# Designing a minibinder for a MarR family regulator

The target is a MarR family winged helix-turn-helix transcriptional regulator from Clostridium.

Target sequence: MRKIYSKEDQELYDELRRMMKGHFRKSRAVLEKYNLYAGQPPLLFLLMKEEGRRQKDIAKALNIQAATVTVTVKRLEKAGFVEKREDEKDKRISRLYLTDQGRDACINVREAMDNINMKAFNVLTEDEKIVFRNLTKKINNCAENEK

Starting binder sequence: DNDGFLVMMLAAARDNEDGSITELFAFVDAEDDSFTIEVEEYNSGNDPDNPISEKTYTAAFKDLDKALDDILDEYGIDIDDAVFVDPKPKFFLQ

Co-folded model of the target and the binder:
């Protein structure tokens, strides 16, 4: 349940929500060009950083439900972006790897996402970027917000 | 309860056959241990400021997984087209 805010605080929260929604929409539009759904890149990027993870380890690393990982993996595998391989020591364990297509998708998507972020920040002056960075750190760091 | 900042937790969307888009945004109100899910439908082509429809759901954080599953199912939104925008909010850690 939402508290009643001052008009200025309400406007701030409305602008933050609009910014977050806008970023999601732009990101989703980019991903469509590479035949990816919005929820798939975090898993792909995790594998790009370290292949051979188990699904439970992926769920833990991404802080999401195991059932969500299962669905995402099945669809990425069907689409040809990831593949499962048996663990060498225990054949009951499956580990996930990127295919060549999955690696290419990661590279292309990362570049496209970087371009979206660069465009968003380029509307700010250097001084505004410094302020924005500091405010974001303050919000993310509860100890600083208590001062 | 000093964590009253609004945090977007989840964003998801579905492209409908008629060319409209259904979007779902879940925000967490840390102060009340609750979340608000906004579902909006709008025409494609970058006019999200004029949604065709809006609906808001509110639930306790303990009910998050079930509420999200139910609402995603109600609107036919694919879980693959959902992303946690803030992947490290402390609220997801047990």
């Amino acid at each position: 349940m939402r508290k009643i805010y001052s008009k200025e605080d309400q406007e701030l929260y409305d602008e933050l929500r609009r910014m977050m929604k806008g970023h999601f929409r732009k990101s989703r539009a980019v991903l469509e060009k590479y035949n990816l759904y919005a929820g798939q890149p975090p898993l792909l990027f995790l594998l790009m950083k370290e292949e051979g993870r188990r699904q439970k380890d992926i769920a833990k690393a991404l802080n999401i439900q195991a059932a969500t990982v299962t669905v995402t993996v099945k669809r990425l595998e069907k689409a040809g972006f990831v593949e499962k391989r048996e663990d060498e020591k225990d054949k009951r364990i499956s580990r996930l790897y990127l295919t060549d297509q999955g690696r290419d998708a990661c590279i292309n998507v990362r570049e496209a996402m970087d371009n979206i972020n660069m465009k968003a920040f380029n509307v700010l002056t250097e001084d505004e970027k410094i302020v924005f960075r500091n405010l974001t750190k303050k919000i993310n760091n509860c100890a600083e917000n208590e001062k | 309860d000093n964590d009253g900042f609004l945090v977007m937790m989840l964003a998801a969307a579905r492209d409908n056959e008629d060319g409209s888009i259904t979007e779902l945004f879940a925000f967490v109100d840390a102060e009340d241990d609750s979340f608000t899910i906004e579902v909006e439908e709008y025409n494609s082509g970058n006019d999200p400021d004029n949604p065709i429809s809006e609906k808001t759901y509110t639930a306790a954080f303990k009910d998050l997984d079930k509420a999200l599953d139910d609402i995603l199912d109600e609107y036919g939104i694919d879980i693959d087209d959902a992303v946690f925008v803030d992947p490290k909010p402390k609220f997801f850690l047990q």

All structures and outcomes here are a model's predictions, and none is measured.

## The binder's sheet and acidic loop

Step 1. What does A13G/F27W/V85Y do to the binder, whose A13 rests on target F24 and R28, F27 on target R17 and K21, and V85 on nothing consistently?

Prediction: a gain, and this becomes the running best. In a shifted pose, W27 also reaches target M20, G13's backbone hydrogen-bonds to target R28, and Y85 grazes target F24. Binder I21 now meets target R28, and binder Y42 hydrogen-bonds to target K21. The larger indole may cover more surface, but the three mutations share the credit.

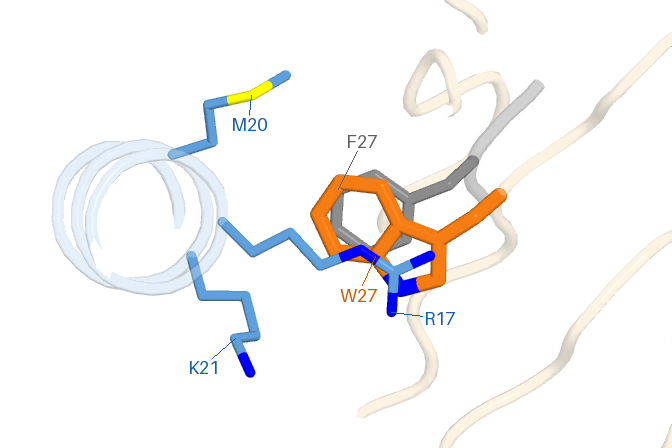
F27W by target R17, M20 and K21, with the old side chain gray, the new one orange and target residues blue. Here and below, any dashes link polar atoms that lie close in one sampled model; the discussion ignores those that don't recur across predictions.

Step 2. Binder D78 and D80 salt-bridge to target R75, D80 also hydrogen-bonds to target Q40 and T72, and F91 touches target L16 and F132. How does D78Q/D80F/F91L fare?

Prediction: less likely to bind. Q78 and L91 lose contact. F80 lies against target Y37, V71 and R75, but packing probably cannot replace a carboxylate's polar bonds.

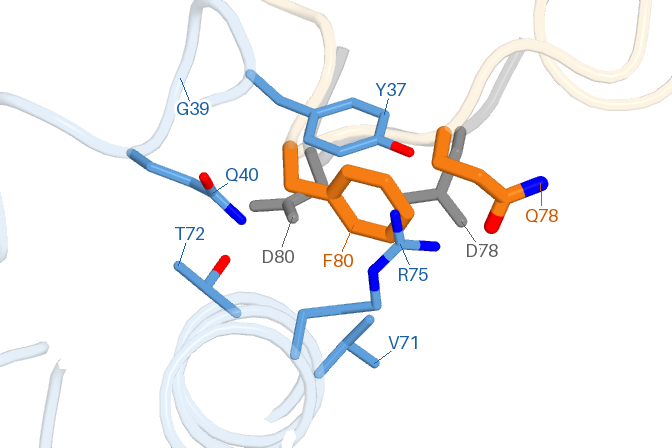
D80F and D78Q among target Y37, Q40, T72 and R75.

## The middle strands and the tail

Step 3. What about F25A/Y42T/F91L? Binder F25 covers target K21, F24 and R25, Y42 bonds to target K21, and F91 touches target L16 and F132.

Prediction: a large loss, with no reliable placement of the binder. Removing three rings plausibly strips away too much packing.

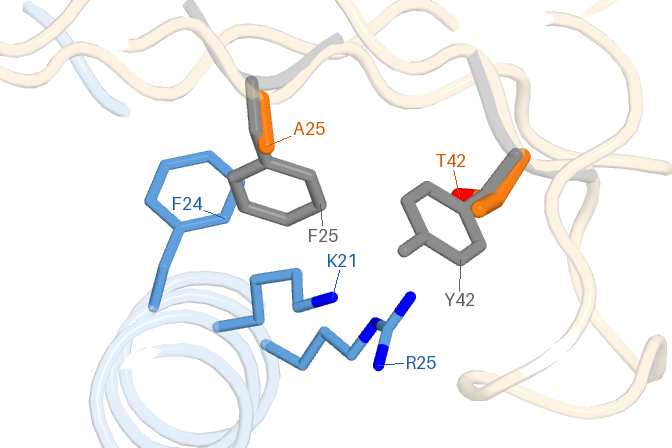
F25A and Y42T by target K21, F24 and R25, overlaid on the earlier pose.

Step 4. Binder I21 leans on target R28, and A82 skims target A38 and G39. What follows from I21V/A82F/F91L, which again alters the contact with target L16 and F132?

Prediction: far inferior by the score, with no trustworthy pose. F82 may crowd the target's loop, though the other mutations could contribute.

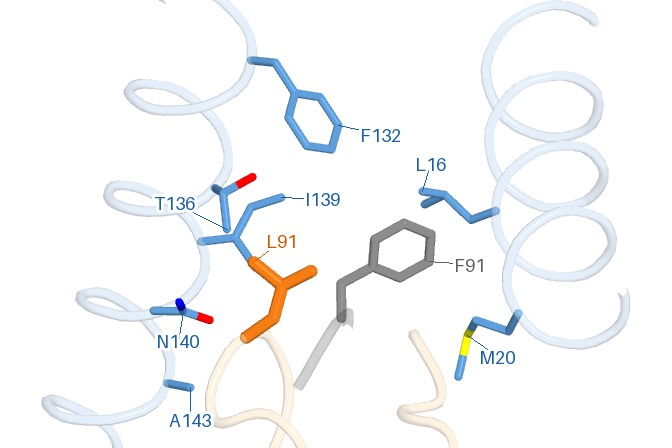
F91L near target L16, M20 and F132, overlaid on the earlier pose.

Step 5. Y42F/D49G/F91S replaces the binder's partners for target K21, R18 and L16/F132, respectively. Which way does the design move?

Prediction: a loss. F42 lacks the hydroxyl to bond with target K21, and G49 gives up a salt bridge. S91's backbone finds target Q65 in the altered pose, apparently too little compensation.

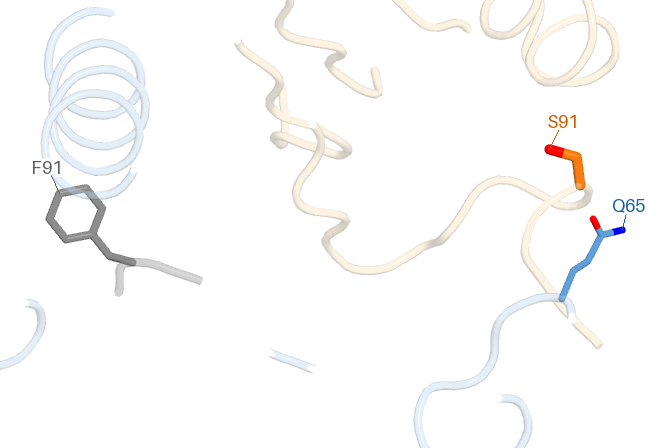
F91S by target Q65, with the old binder overlaid on the new pose.

## The first strand and the loop around position 31

Step 6. Binder F5 touches target Y13, D15 pairs with target R28 near the like-charged target E32, and L93 has no lasting partner. What does F5L/D15G/L93V change?

Prediction: essentially no difference, so the running best stays. L5 and V93 make no stable contacts, and G15 only brushes target R28. Relief from repulsion may offset the lost salt bridge.

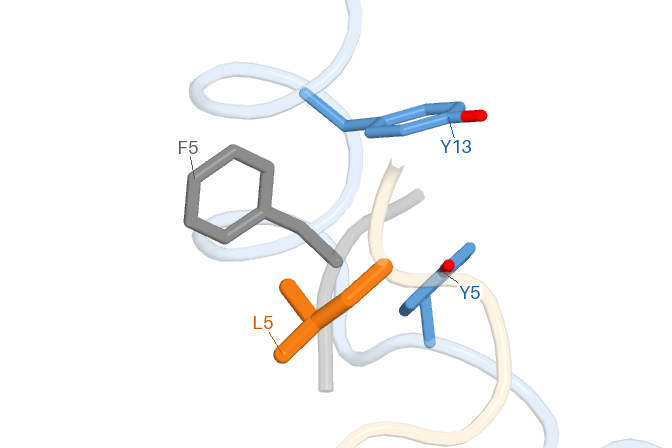
F5L near target Y5 and Y13.

Step 7. How about F5Y/E31V/E38W, where binder F5 meets target Y13, E31 has no regular partner, and E38 salt-bridges to target R2 and R17?

Prediction: much less likely to bind, and the model cannot settle on a pose. Removing two acids opposite a basic surface is a plausible cause.

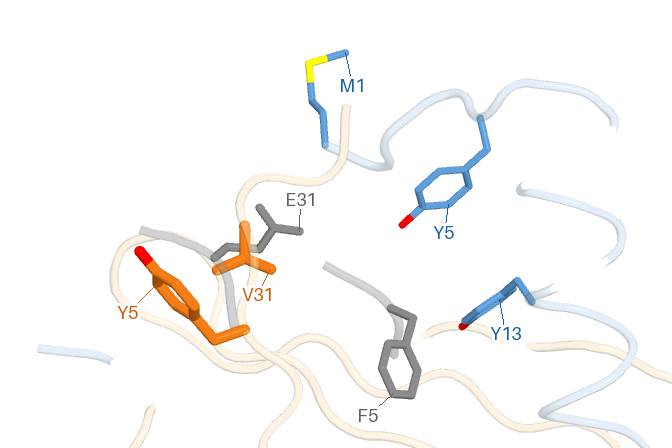
F5Y and E31V near target M1, Y5 and Y13, overlaid on the earlier pose.

Step 8. Binder E31 holds no persistent contact. What happens with E31R alone?

Prediction: a large loss. R31 just reaches target K3, and the binder shifts, giving up contacts from G13 and I21 to target R28 and from Y42 to target K21. Direct contacts explain little, but negative charge near target R2 and K3 may help from a distance.

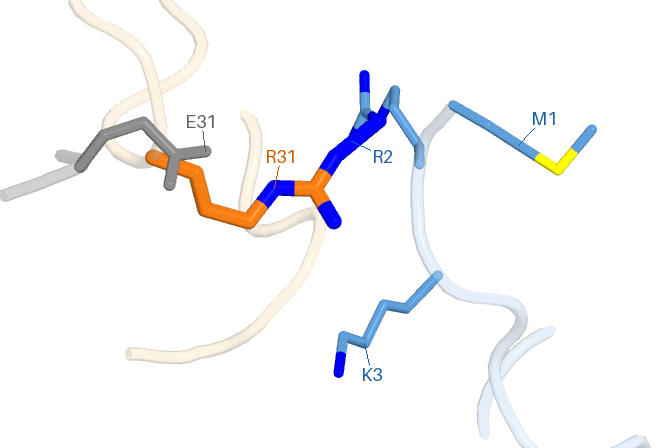
E31R by target M1, R2 and K3.

## Around the target's basic side chains and F24

Step 9. Binder G13 and R14 sit by target R28, while D80 bonds to target Q40, T72 and R75. What comes of G13R/R14Q/D80Q?

Prediction: far inferior by the score. R13 packs against target F24 and R28, bringing like charges together, and Q14 loses touch. Q80 keeps the backbone bond to target G39 but, like F80, loses the other polar bonds, suggesting that the carboxylate matters.

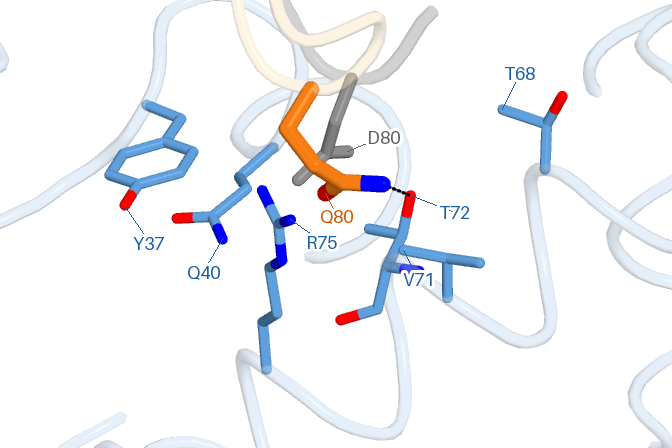
D80Q among target Y37, Q40, T72 and R75.

Step 10. And F5W/E40W/D78Q? Binder F5 contacts target Y13, while E40 and D78 pair with target K21 and R75.

Prediction: a heavy loss, leaving the pose uncertain. Two salt-bridging acids disappear and two bulky rings arrive, and either change could be responsible.

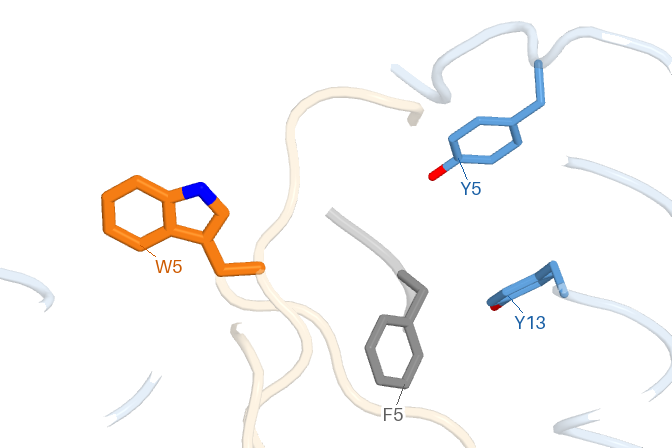
F5W near target Y5 and Y13, overlaid on the earlier pose.

Step 11. Binder F25 lies across target K21, F24 and R25. How does F25Q do by itself?

Prediction: much less likely to bind, with no dependable pose. This isolates position 25. Glutamine, like alanine in step 3, presumably cannot match a ring's broad contact with target F24 and the hydrocarbon stems of its basic neighbours.

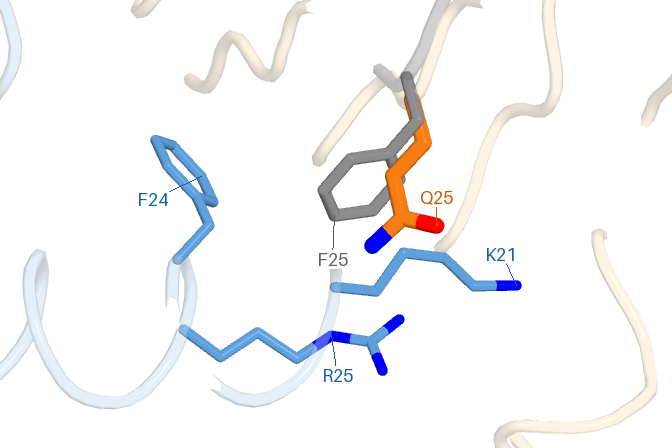
F25Q by target K21, F24 and R25, overlaid on the earlier pose.

Step 12. What is the effect of I21D/E31W/F92H, given binder I21 against target R28, E31 without a firm contact, and F92 against target M19?

Prediction: a large loss, and no convincing placement. Two hydrophobic contact residues turn polar and E31's charge goes, so the cause cannot be singled out.

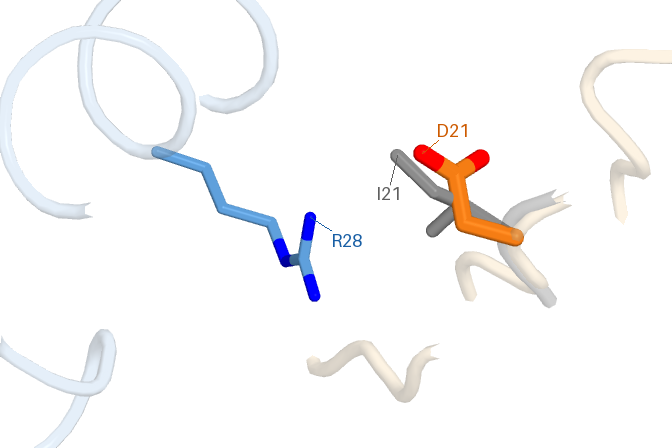
I21D by target R28, overlaid on the earlier pose.

Step 13. Binder F5 touches target Y13, E23 pairs with target R25, and D49 with target R18. Where does F5L/E23D/D49F lead?

Prediction: far inferior by the score. L5 loses contact, D23 keeps its salt bridge, and F49 trades one for packing on target R18 and G22. The binder moves, perhaps to accommodate the shorter acid or the new ring, and its G13 and I21 leave target R28.

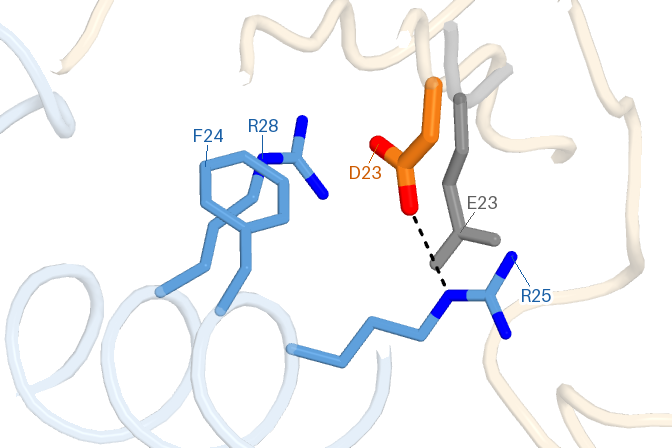
E23D by target F24, R25 and R28.

Step 14. What of D1N/A12K/F92Y, when binder D1 has no fixed partner, A12 skims target F24, and F92 touches target M19?

Prediction: much less likely to bind, with the pose unresolved. A long, positive K12 may fit poorly near target F24 and R28, though it is not tested alone.

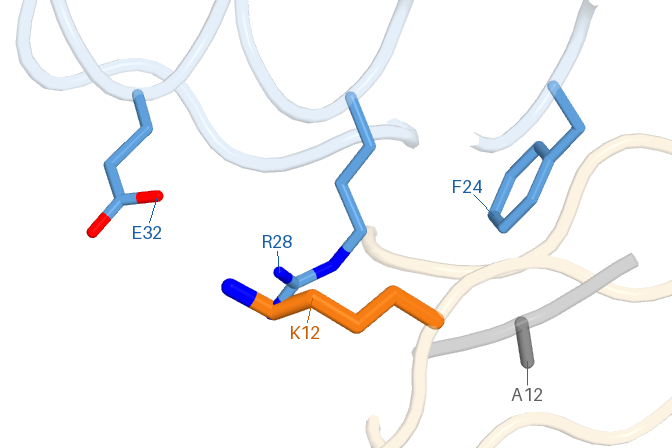
A12K near target F24, R28 and E32, overlaid on the earlier pose.

## The acidic loop and neighbouring strands

Step 15. Binder D81 only grazes target Y37, A38 and G39. What does D81E do?

Prediction: more likely to bind, making this the running best. E81 packs against target Y37, probably because the extra methylene adds reach while preserving charge. The gain comes even though binder D80 loses its hydrogen bond to target T72.

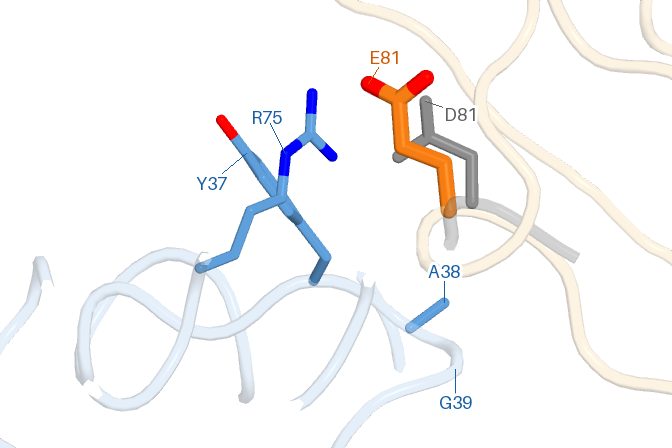
D81E by target Y37, A38, G39 and R75.

Step 16. Binder F5 contacts target Y5 and Y13, D78 salt-bridges to target R75, and V83 sits on target F24 and A38. How does F5V/D78E/V83A compare?

Prediction: superior by the score, and all three carry forward. V5 merely brushes target K3, and A83 keeps both partners. E78 rests on target R75 while binder E81 takes up a salt bridge to it, and binder D65 bonds to target Q65. The smaller A83 may allow closer seating, but no mutation is isolated.

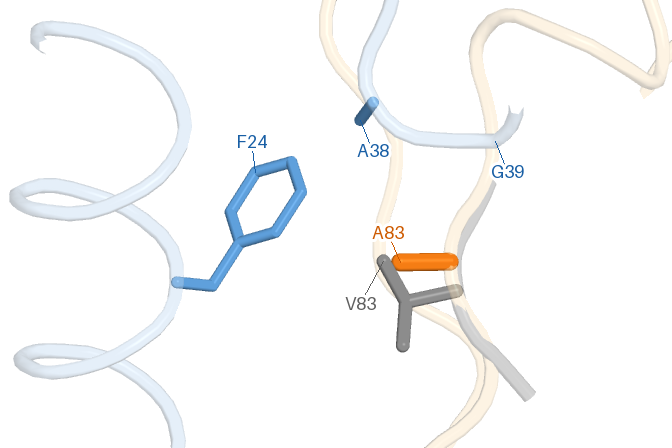
V83A by target F24, A38 and G39.

Step 17. What happens with A26V/E40D/F91Y, where binder A26 has no steady partner, E40 pairs with target K21, and F91 now touches target M19?

Prediction: a loss against the running best. V26 gains no contact, D40 keeps its salt bridge, and Y91 leaves target M19. The pose shifts, separating binder E38 from target R17 and binder F25 from target R25, which may account for the decline.

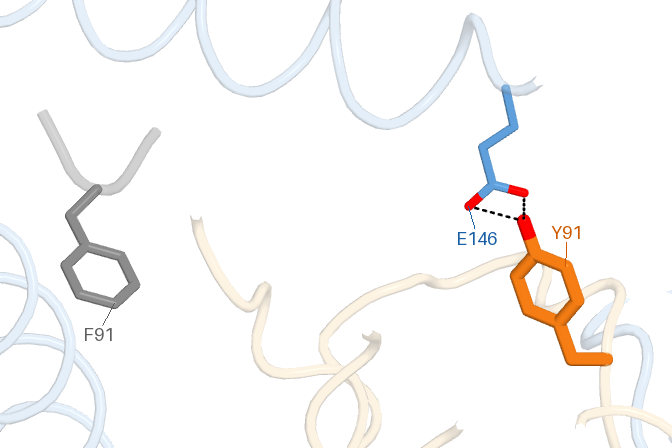
F91Y near target E146, with the old binder overlaid on the new pose.

## What this target wants

The overall best is the design from step 16, carrying F5V/A13G/F27W/D78E/D81E/V83A/V85Y. It is predicted to be far more likely to bind than the start, with a confidently modelled interface.

Final binder sequence: DNDGVLVMMLAAGRDNEDGSITELFAWVDAEDDSFTIEVEEYNSGNDPDNPISEKTYTAAFKDLDKALDDILDEYGIEIDEAAFYDPKPKFFLQ

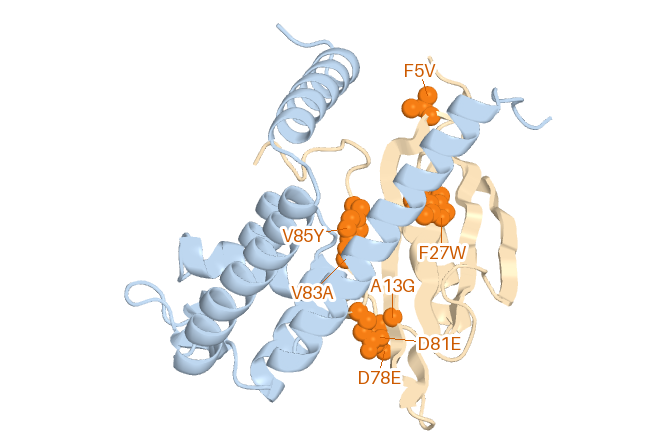
The final complex, with the target pale blue, the binder pale orange and side chains that differ from the start as orange spheres.

The predictions favor aromatic binder residues along the target helix bearing M20, K21 and F24. F25 has the clearest support, with W27 and Y42 alongside it. Small residues at binder positions 11 to 13 and 83 appear to suit the area around target F24, while binder I21 packs against target R28.

They also favor acids facing the target's basic residues: binder E23, E38 and E40 opposite target R25, R17 and K21, and binder E31 despite its lack of direct contact. In the binder's acidic loop, D80 bonds to target G39, Q40 and R75, and the longer E81 reaches target Y37. In the binder's tail, F91 and F92 cover hydrophobic target residues M19, A120 and F121, although neither is tested alone.

By the model, the things to avoid are losing the ring at binder position 25, adding positive charge at 31 or near target R28, and exchanging salt-bridging acids for bulky or neutral side chains.